# Fitting a helical minibinder to ribosomal protein uL23

A phenylalanine sits in the tail of the bacterial large ribosomal subunit protein uL23, a greasy ring just ahead of a run of mostly acidic residues. It formed part of the site for the 80-residue minibinder variants ranked here. All structures and binding outcomes were computed, not measured.

Target sequence: MAHITDVLRRPVLTEKSMKLMQEENKYTFFVDTKSNKTEIKQAVEAMFGVKVTSVNTMNVHPKKKRVGRYAGKTAAKKKAIISLAEGQSINLFGDEAE

Starting binder: PSEEEMKRILFRIIRRLIRRAKRLIKRIENILPKKKIRFARRVYNMLRRKFRRMEGKNKSKGAAMYGFFMLMSLIDLLQQ

This is the structural model for those sequences.
């Protein structure tokens, strides 16, 4: 039982991530900075019941002048873009083809 | 609690979050940049529509969970 709640954080919500989801069936999450691709793949497969074919990770530069939320809450972030096997979907919209 | 009861509780929470997101959008639509509020409205409408379609059926728990996390991200975006 990997640390699913420690690995996957929240989905990234940007124009780019939504476009990836809708057009390419790819899902973007913030993940724990200490996680590796194998842990991320296992967490997504376990949480959503899908088969992951690829995980691409990237570090996210923290933004500074944003808002008074914090210092401590703007620690470095890591994103993962998750590719699924053809015909599978996490989202509410997956659909018609069960 | 039964699995069915847990699903009912989850959807009740989701409905409350959808209403909260709607109120937040209305409250801040003149404060945030127009591009950002327009994006938030698109995400809100997509999620609202998809949850309504799912609420009357026993859809996958993973899909409901993903949508719940998307709502949380939307609310975080709106509360900046």
């Amino acid at each position: 039982m990997a640390h699913i709640t420690d690995v996957l954080r929240r989905p990234v919500l940007t124009e780019k991530s939504m476009k990836l989801m809708q057009e390419e069936n790819k899902y973007t999450f913030f993940v724990d900075t200490k996680s590796n691709k194998t842990e991320i793949k296992q967490a997504v497969e376990a949480m959503f019941g899908v088969k992951v074919t690829s995980v691409n990770t990237m570090n996210v530069h923290p933004k500074k002048k944003r808002v008074g939320r914090y210092a401590g809450k703007t620690a470095a972030k890591k994103k993962a873009i998750i590719s699924l096997a053809e015909g599978q979907s996490i989202n509410l919209f997956g659909d018609e083809a069960e | 609690p039964s699995e069915e009861e847990m699903k009912r509780i989850l959807f009740r929470i989701i409905r409350r979050l959808i209403r909260r997101a709607k109120r937040l959008i209305k409250r801040i639509e003149n404060i945030l940049p127009k591009k950002k509020i327009r994006f938030a409205r698109r995400v809100y409408n997509m999620l609202r529509r998809k949850f309504r379609r799912m609420e009357g059926k026993n859809k996958s728990k993973g899909a409901a969970m993903y949508g719940f996390f998307m709502l949380m991200s939307l609310i975080d975006l709106l509360q900046q």

The starting binder engaged uL23 through helices 2 and 3. Helix 2 lay across the target's Leu13, Glu15 and Met18 and reached Leu92 and Phe93 in the tail. Helix 3 covered the target's Arg10 and Pro11 and an aromatic cluster of Tyr27, Phe29 and Phe48. Each step altered the running best and was compared with it.

## The rim and the patch around the target's Pro11

Step 1 made the R53Y variant, which was predicted to bind the target worse. The binder's Arg53, on helix 2, had no lasting target contact, and the tyrosine variant could not be placed reliably. The contacts did not explain the loss, and the starting design stayed.

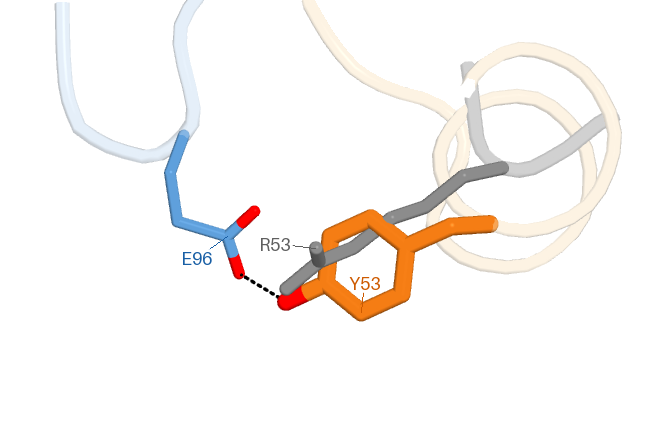
R53Y near the target's Glu96, with the old side chain in gray, the new one in orange and the target in blue. Only one of the repeated predictions is pictured each time, with dashes for its possible hydrogen bonds; the text counts only contacts that most of the models share.

For step 2, consider F68M. Relative to the running best, predicted affinity was raised. Neither phenylalanine nor the more flexible methionine at this helix 3 position held a contact with the target, so any benefit was presumably indirect. F68M was carried forward.

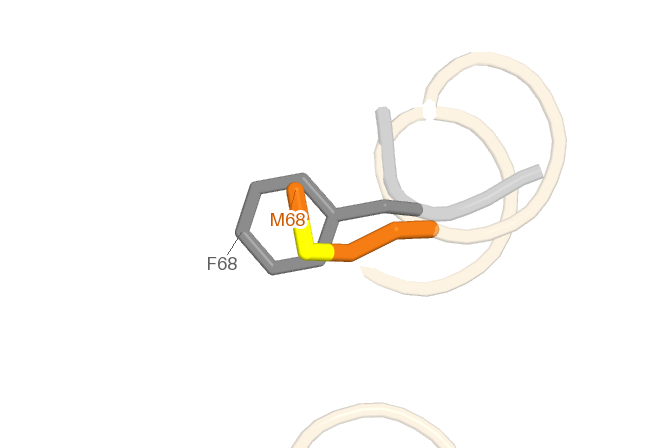
F68M, with no target residue close enough to be drawn.

Once F69E was introduced in step 3, the design became a weaker binder in the prediction. On helix 3, the binder's Phe69 had rested against the target's Pro11 and Met47. Glutamate kept Pro11 and formed a salt bridge with the target's Arg10 but left Met47, while the binder's Leu74 lost the target's Leu13. The charge pair apparently did not repay the lost nonpolar contact, and F69E was dropped.

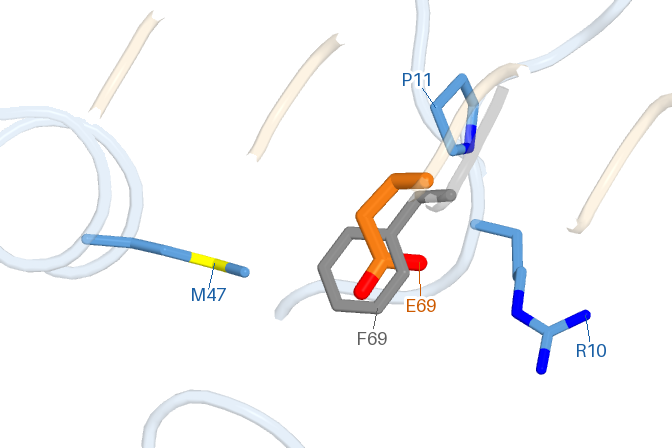
F69E with the target's Arg10, Pro11 and Met47.

When L47S/F51Y/L74V was made in step 4, predicted recognition of the target deteriorated sharply. On helix 2, Leu47 had grazed the target's Phe93 and Phe51 had leaned on it, while Leu74 on helix 3 met the target's Leu13. The variant had no dependable placement and was set aside. Smaller or more polar side chains may have covered these greasy residues poorly, but no single substitution could be blamed.

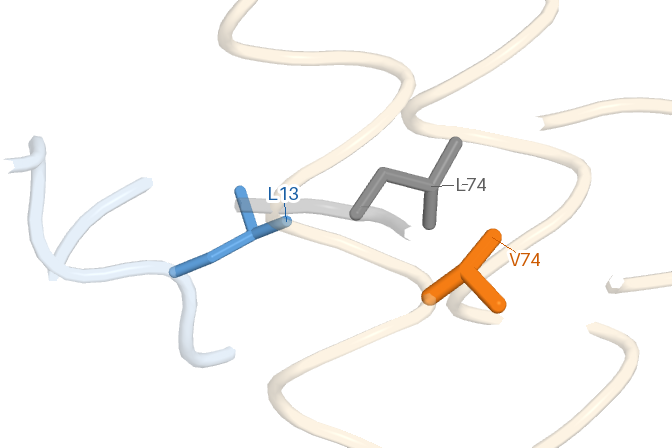
L74V beside the target's Leu13, with the variant laid onto the earlier design's pose.

Carrying F69M in step 5, the binder was predicted to bind the target more readily. Where its Phe69 had touched the target's Pro11 and Met47, methionine touched Pro11 and Phe29. Nonpolar unlike glutamate, and more pliable than a ring, methionine plausibly fitted the edge of the aromatic cluster better. F69M joined F68M in the running best.

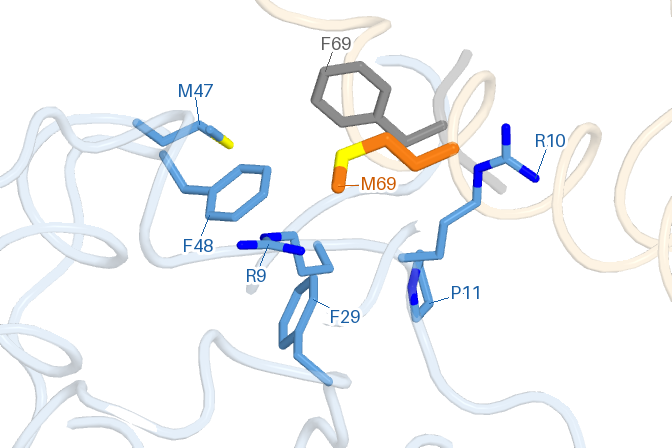
F69M among the target's Arg10, Pro11, Phe29, Met47 and Phe48.

## Helix 2 and the target's tail

Step 6 tested M54S, which was classed as affinity-neutral in the prediction. The binder's Met54, on helix 2, had lain against the target's Phe93. Serine kept that contact, hydrogen-bonded to the Phe93 backbone and reached the target's Asp95. A backbone hydrogen bond from binder Gly67 to target Leu92 gave way to one from binder Ala63 to target Phe93. The exchange seemed even, and M54S was not kept at this step.

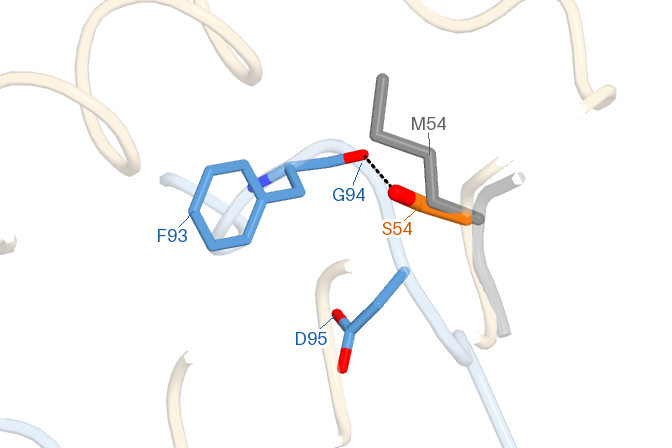
M54S with the target's Phe93, Gly94 and Asp95.

The R53E variant of step 7 was predicted to bind about the same. The binder's Arg53 had only brushed the target's Asp95, and glutamate found no regular partner, though binder Met70 gained target Leu13. Charge at this rim position seemed to matter little, and the running best stood.

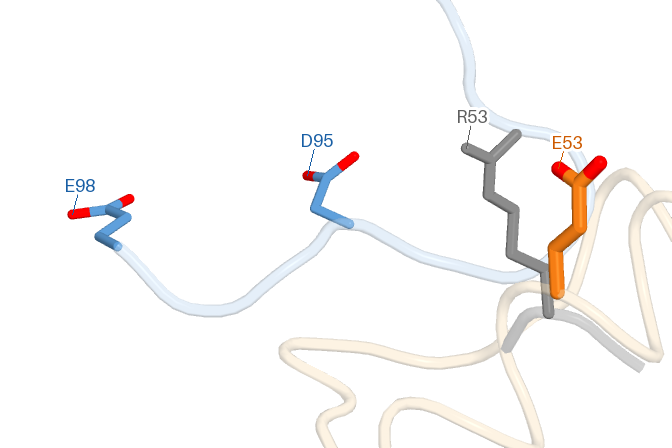
R53E near the target's Asp95 and Glu98.

Consider L47K/F51N/R53K, step 8. Computed affinity fell far below that of the running best, and no trustworthy bound arrangement emerged. The binder's Leu47 had covered the target's Leu92 and Phe93, its Phe51 had also met Phe93, and its Arg53 had skimmed target Asp95. As in step 4, polar replacements at binder positions 47 and 51 were plausible culprits, though neither was tested alone. The set was discarded.

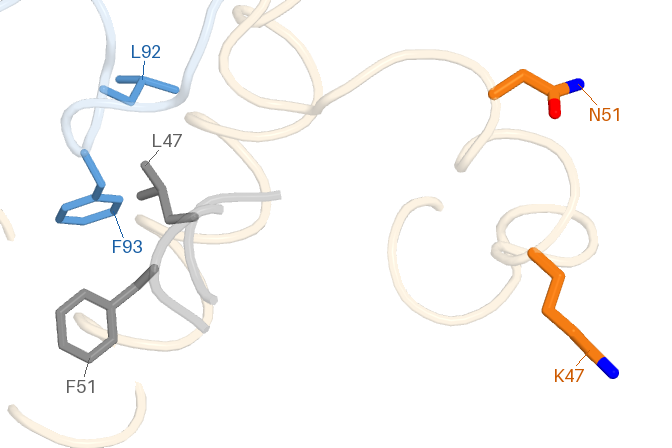
L47K/F51N by the target's Leu92 and Phe93, with the variant laid onto the earlier design's pose.

Once V43W/R53F/G67Y was introduced in step 9, the design became a far weaker binder in the model and was not kept. On helix 2, Trp43 extended valine's contact with the target's Leu13 to Met18 and Met21. Binder Phe53 met target Asp95, and binder Tyr67 lay against target Leu92 without glycine's backbone hydrogen bond. Despite other gains, the binder's Ile14, Phe39 and Met46 lost the target's Phe93, Met18 and Leu92, respectively. The added bulk may have displaced well-seated neighbors.

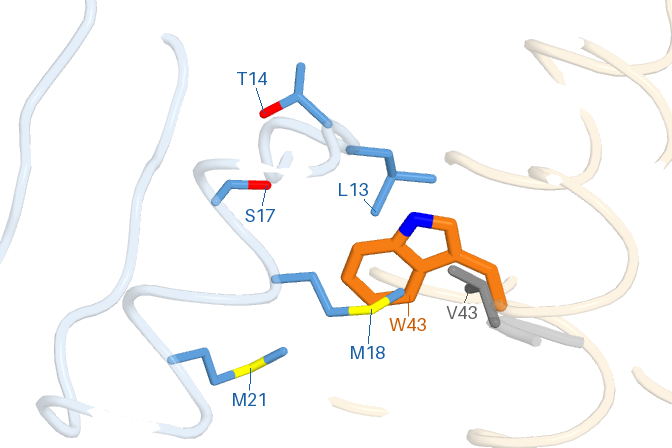
V43W with the target's Leu13, Met18 and Met21.

When I14L/F39Y/A63G was made in step 10, modelled recognition deteriorated greatly. On helix 1, Leu14 retained isoleucine's contact with the target's Phe93. On helix 2, Tyr39 added hydrogen bonds to the backbone of the target's Leu13 and Thr14 but lost Met18. Binder Gly63 bonded to the Phe93 backbone, while binder Gly67 lost its bond to target Leu92. Burying a hydroxyl or loosening helix 3 with glycine could each have been costly. None of the three was retained.

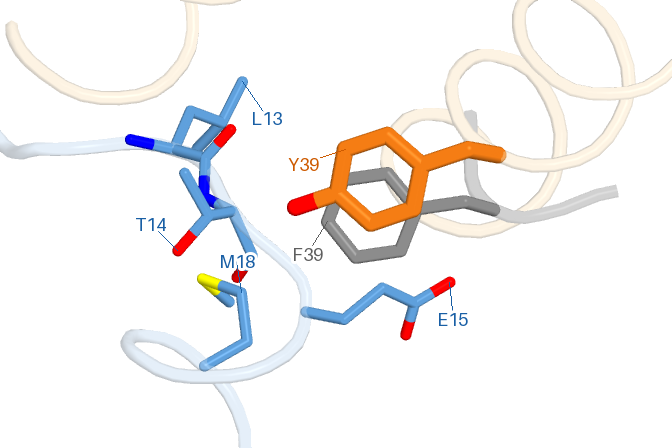
F39Y with the target's Leu13, Thr14, Glu15 and Met18.

Carrying R53K/M54S/M72E in step 11, the binder was expected to bind as before. Its Lys53, like arginine, only grazed the target's Asp95, and its Ser54 again bonded to the backbone of target Phe93, with the backbone bond exchange seen in step 6. On helix 3, Glu72 lay against the target's Arg10 as methionine had, without forming a salt bridge. The running best was unchanged.

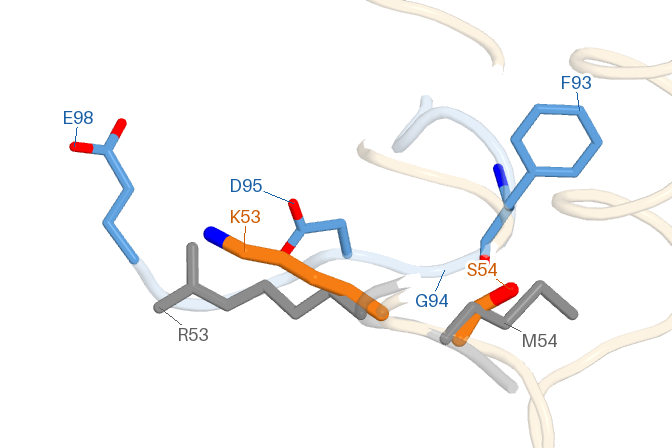
M54S/R53K with the target's Phe93, Gly94, Asp95 and Glu98.

Step 12 tested K59V, whose computed classification was affinity-neutral. Neither lysine nor valine in this binder loop engaged the target consistently. Binder Met65 gained target Met47, while the binder's Ile14, Met46 and Leu47 each lost a contact with the tail. The variant was not adopted.

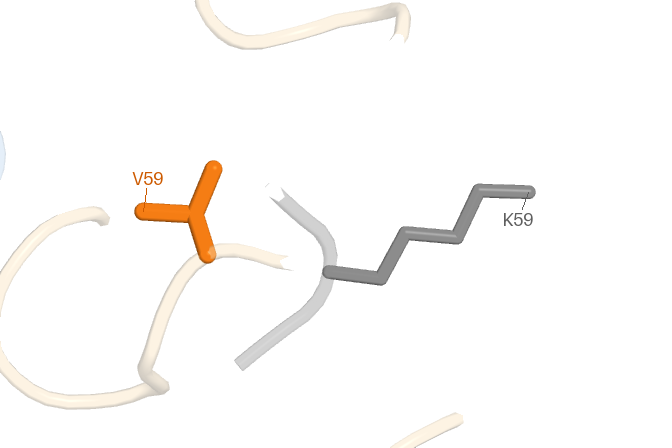
K59V, with the old binder laid onto the new pose and no target residue near enough to draw.

The M54S/K59V/A64L variant of step 13 was predicted to bind the target better. The binder's Ser54 stayed against the target's Phe93, its Val59 now joined in, and Leu64 on helix 3 brushed Phe93 much as alanine had. The backbone bond again moved from binder Gly67 to Ala63, binder Lys50 bonded to the backbone of target Ala97, and binder Met69 gained target Met47. Since M54S and K59V had each been neutral alone, the gain presumably came from A64L or from the combination. All three were carried forward.

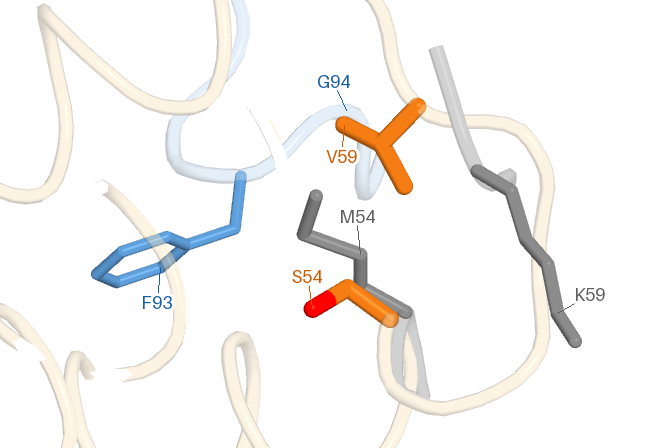
M54S/K59V beside the target's Phe93 and Gly94.

## Helix 3 and the aromatic cluster

For step 14, consider Y66V. Relative to the running best, predicted affinity was greatly lowered. The binder's Tyr66 had spanned the target's Met21, Tyr27, Phe29, Phe48, Ile90 and Leu92, whereas valine reached only the last three, and several helix 2 contacts with the tail disappeared. A short, branched side chain probably could not fill the space the ring had occupied. Tyrosine stayed.

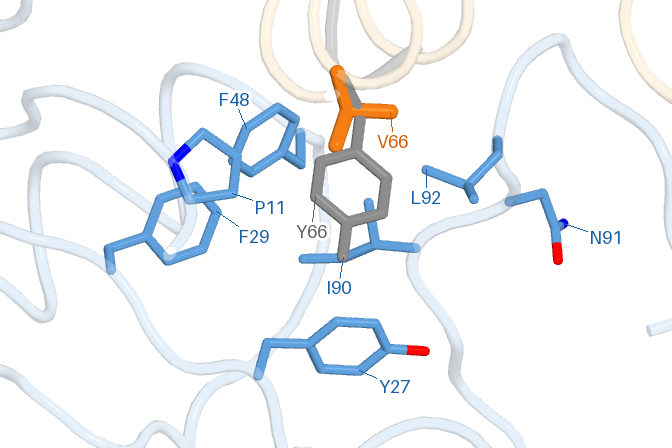
Y66V among the target's Tyr27, Phe29, Phe48, Ile90 and Leu92.

Once F39S/K50R/L74F was introduced in step 15, the design became a much weaker predicted binder, with no reliable position on the target. Binder Phe39 had covered the target's Leu13, Thr14, Glu15 and Met18, binder Lys50 had formed a salt bridge with target Asp95, and binder Leu74 had met Leu13. Removing the broad Phe39 ring was one plausible cost, but the substitutions were not separated. All were dropped.

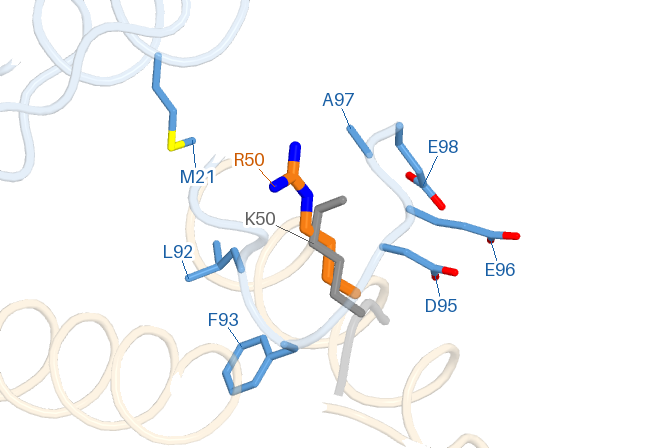
K50R with the target's Leu92, Phe93, Asp95 and Ala97.

When L47Y/Y66F/G67L was made in step 16, predicted recognition continued essentially unaltered. Binder Tyr47 traded leucine's contacts with the target's Leu92 and Phe93 for a hydrogen bond to Asn91, and binder Leu67, like glycine, only skimmed Leu92. Binder Phe66 kept the whole aromatic cluster, suggesting that the ring mattered more than the hydroxyl, although a new salt bridge from binder Arg53 to target Glu96 could have masked a cost. The running best stood.

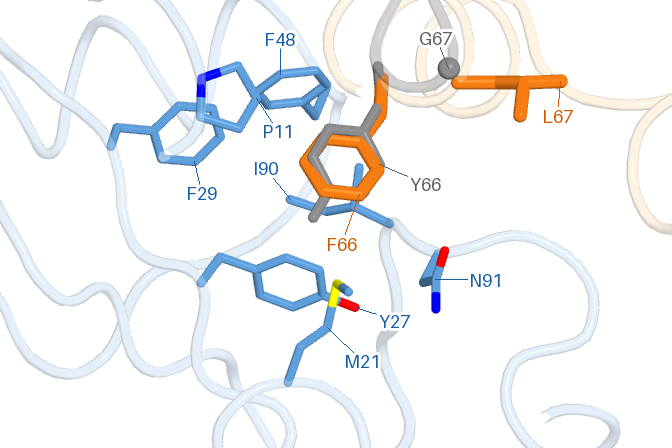
Y66F/G67L with the target's Met21, Tyr27, Phe29, Phe48 and Ile90.

Carrying L71F in step 17, the binder was predicted to bind less readily. Its Leu71, on helix 3, had scarcely reached the target's Phe93. Phenylalanine made fuller contact, but binder Met46 lost target Met18 and binder Lys50 lost its bond to target Ala97. The larger ring may have nudged the tail out of a better arrangement, and leucine was retained.

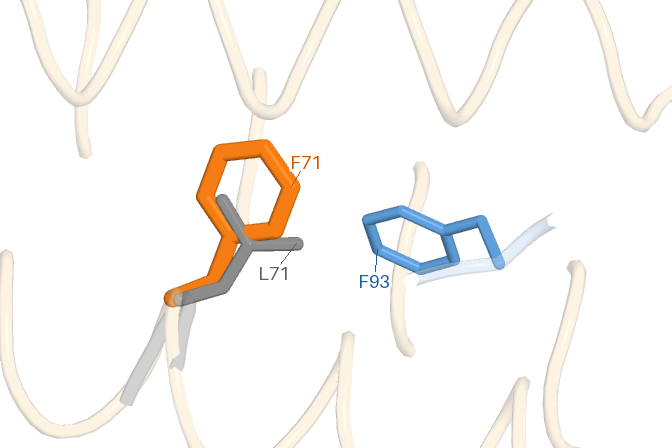
L71F beside the target's Phe93.

Step 18 tested M70L, which the prediction classed as affinity-reducing. Both side chains at this helix 3 position touched the target's Pro11 and Leu92. However, the losses of step 17 recurred, and binder Arg53 no longer rested against target Asp95. Branched leucine perhaps fitted less easily than slender methionine, which stayed.

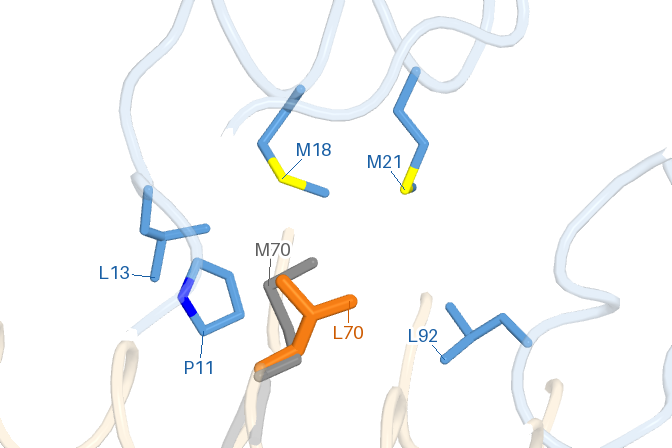
M70L with the target's Pro11, Leu13, Met18, Met21 and Leu92.

The Q80N variant of step 19 was predicted to bind about the same. The binder's terminal Gln80 had made only glancing contact with the target's Lys63, and the shorter asparagine held none. Little seemed to depend on it, and Q80N was not kept.

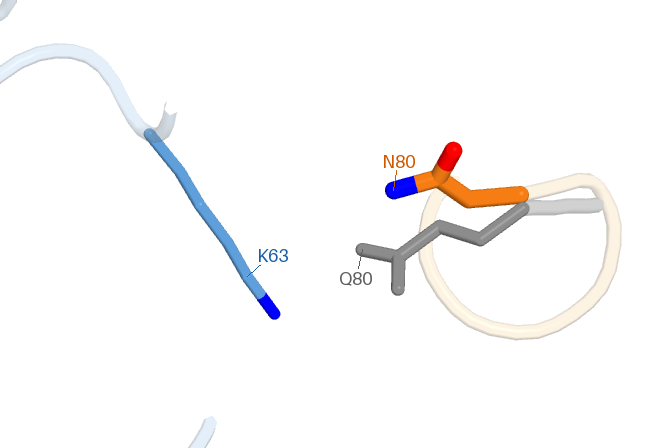
Q80N near the target's Lys63.

## The interface as a whole

The overall best was the step 13 design, carrying M54S/K59V/A64L/F68M/F69M. It was predicted to bind far better than the start, and its interface was modelled with confidence.

Final binder: PSEEEMKRILFRIIRRLIRRAKRLIKRIENILPKKKIRFARRVYNMLRRKFRRSEGKNVSKGALMYGMMMLMSLIDLLQQ

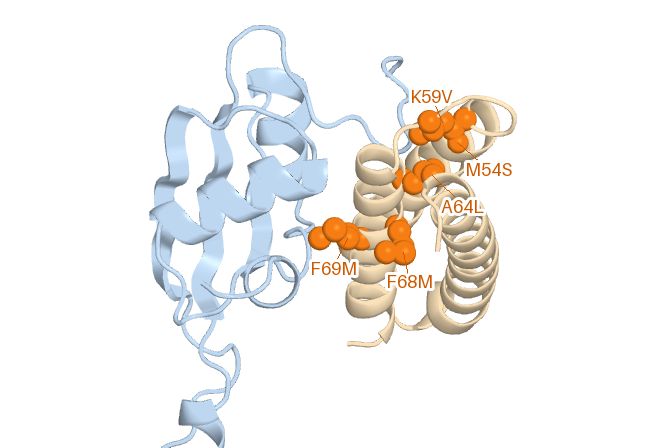
The whole final complex, with the target in pale blue, the binder in pale orange and side chains that differ from the start as orange spheres.

The predictions favored a closely fitted nonpolar face. On the binder, that meant an aromatic ring at 66 for the target's aromatic cluster and flexible methionines at 69 and 70 around the target's Pro11, with another at 68, away from direct contact. The binder's Phe39, Val43 and Leu74 covered the target's Leu13, while its Ile14, Leu47, Phe51, Ser54, Val59 and Ala63 surrounded the target's Phe93. Around this core, the binder's Arg42 paired with target Glu15, its Lys50 and Arg53 with target Asp95, and its Asp76 with target Arg10, although the worth of these salt bridges was mostly untested.

The predictions disfavored a short side chain at binder position 66, an acid at 69, leucine at 70, a ring at 71 and tyrosine at 53. With less certainty, because the substitutions came in groups, they also disfavored making 47 and 51 more polar together, replacing Phe39, and crowding 43 and 67 with large rings. Extra contacts or hydrogen bonds were no guarantee of better predicted binding when existing nonpolar contacts were lost in exchange.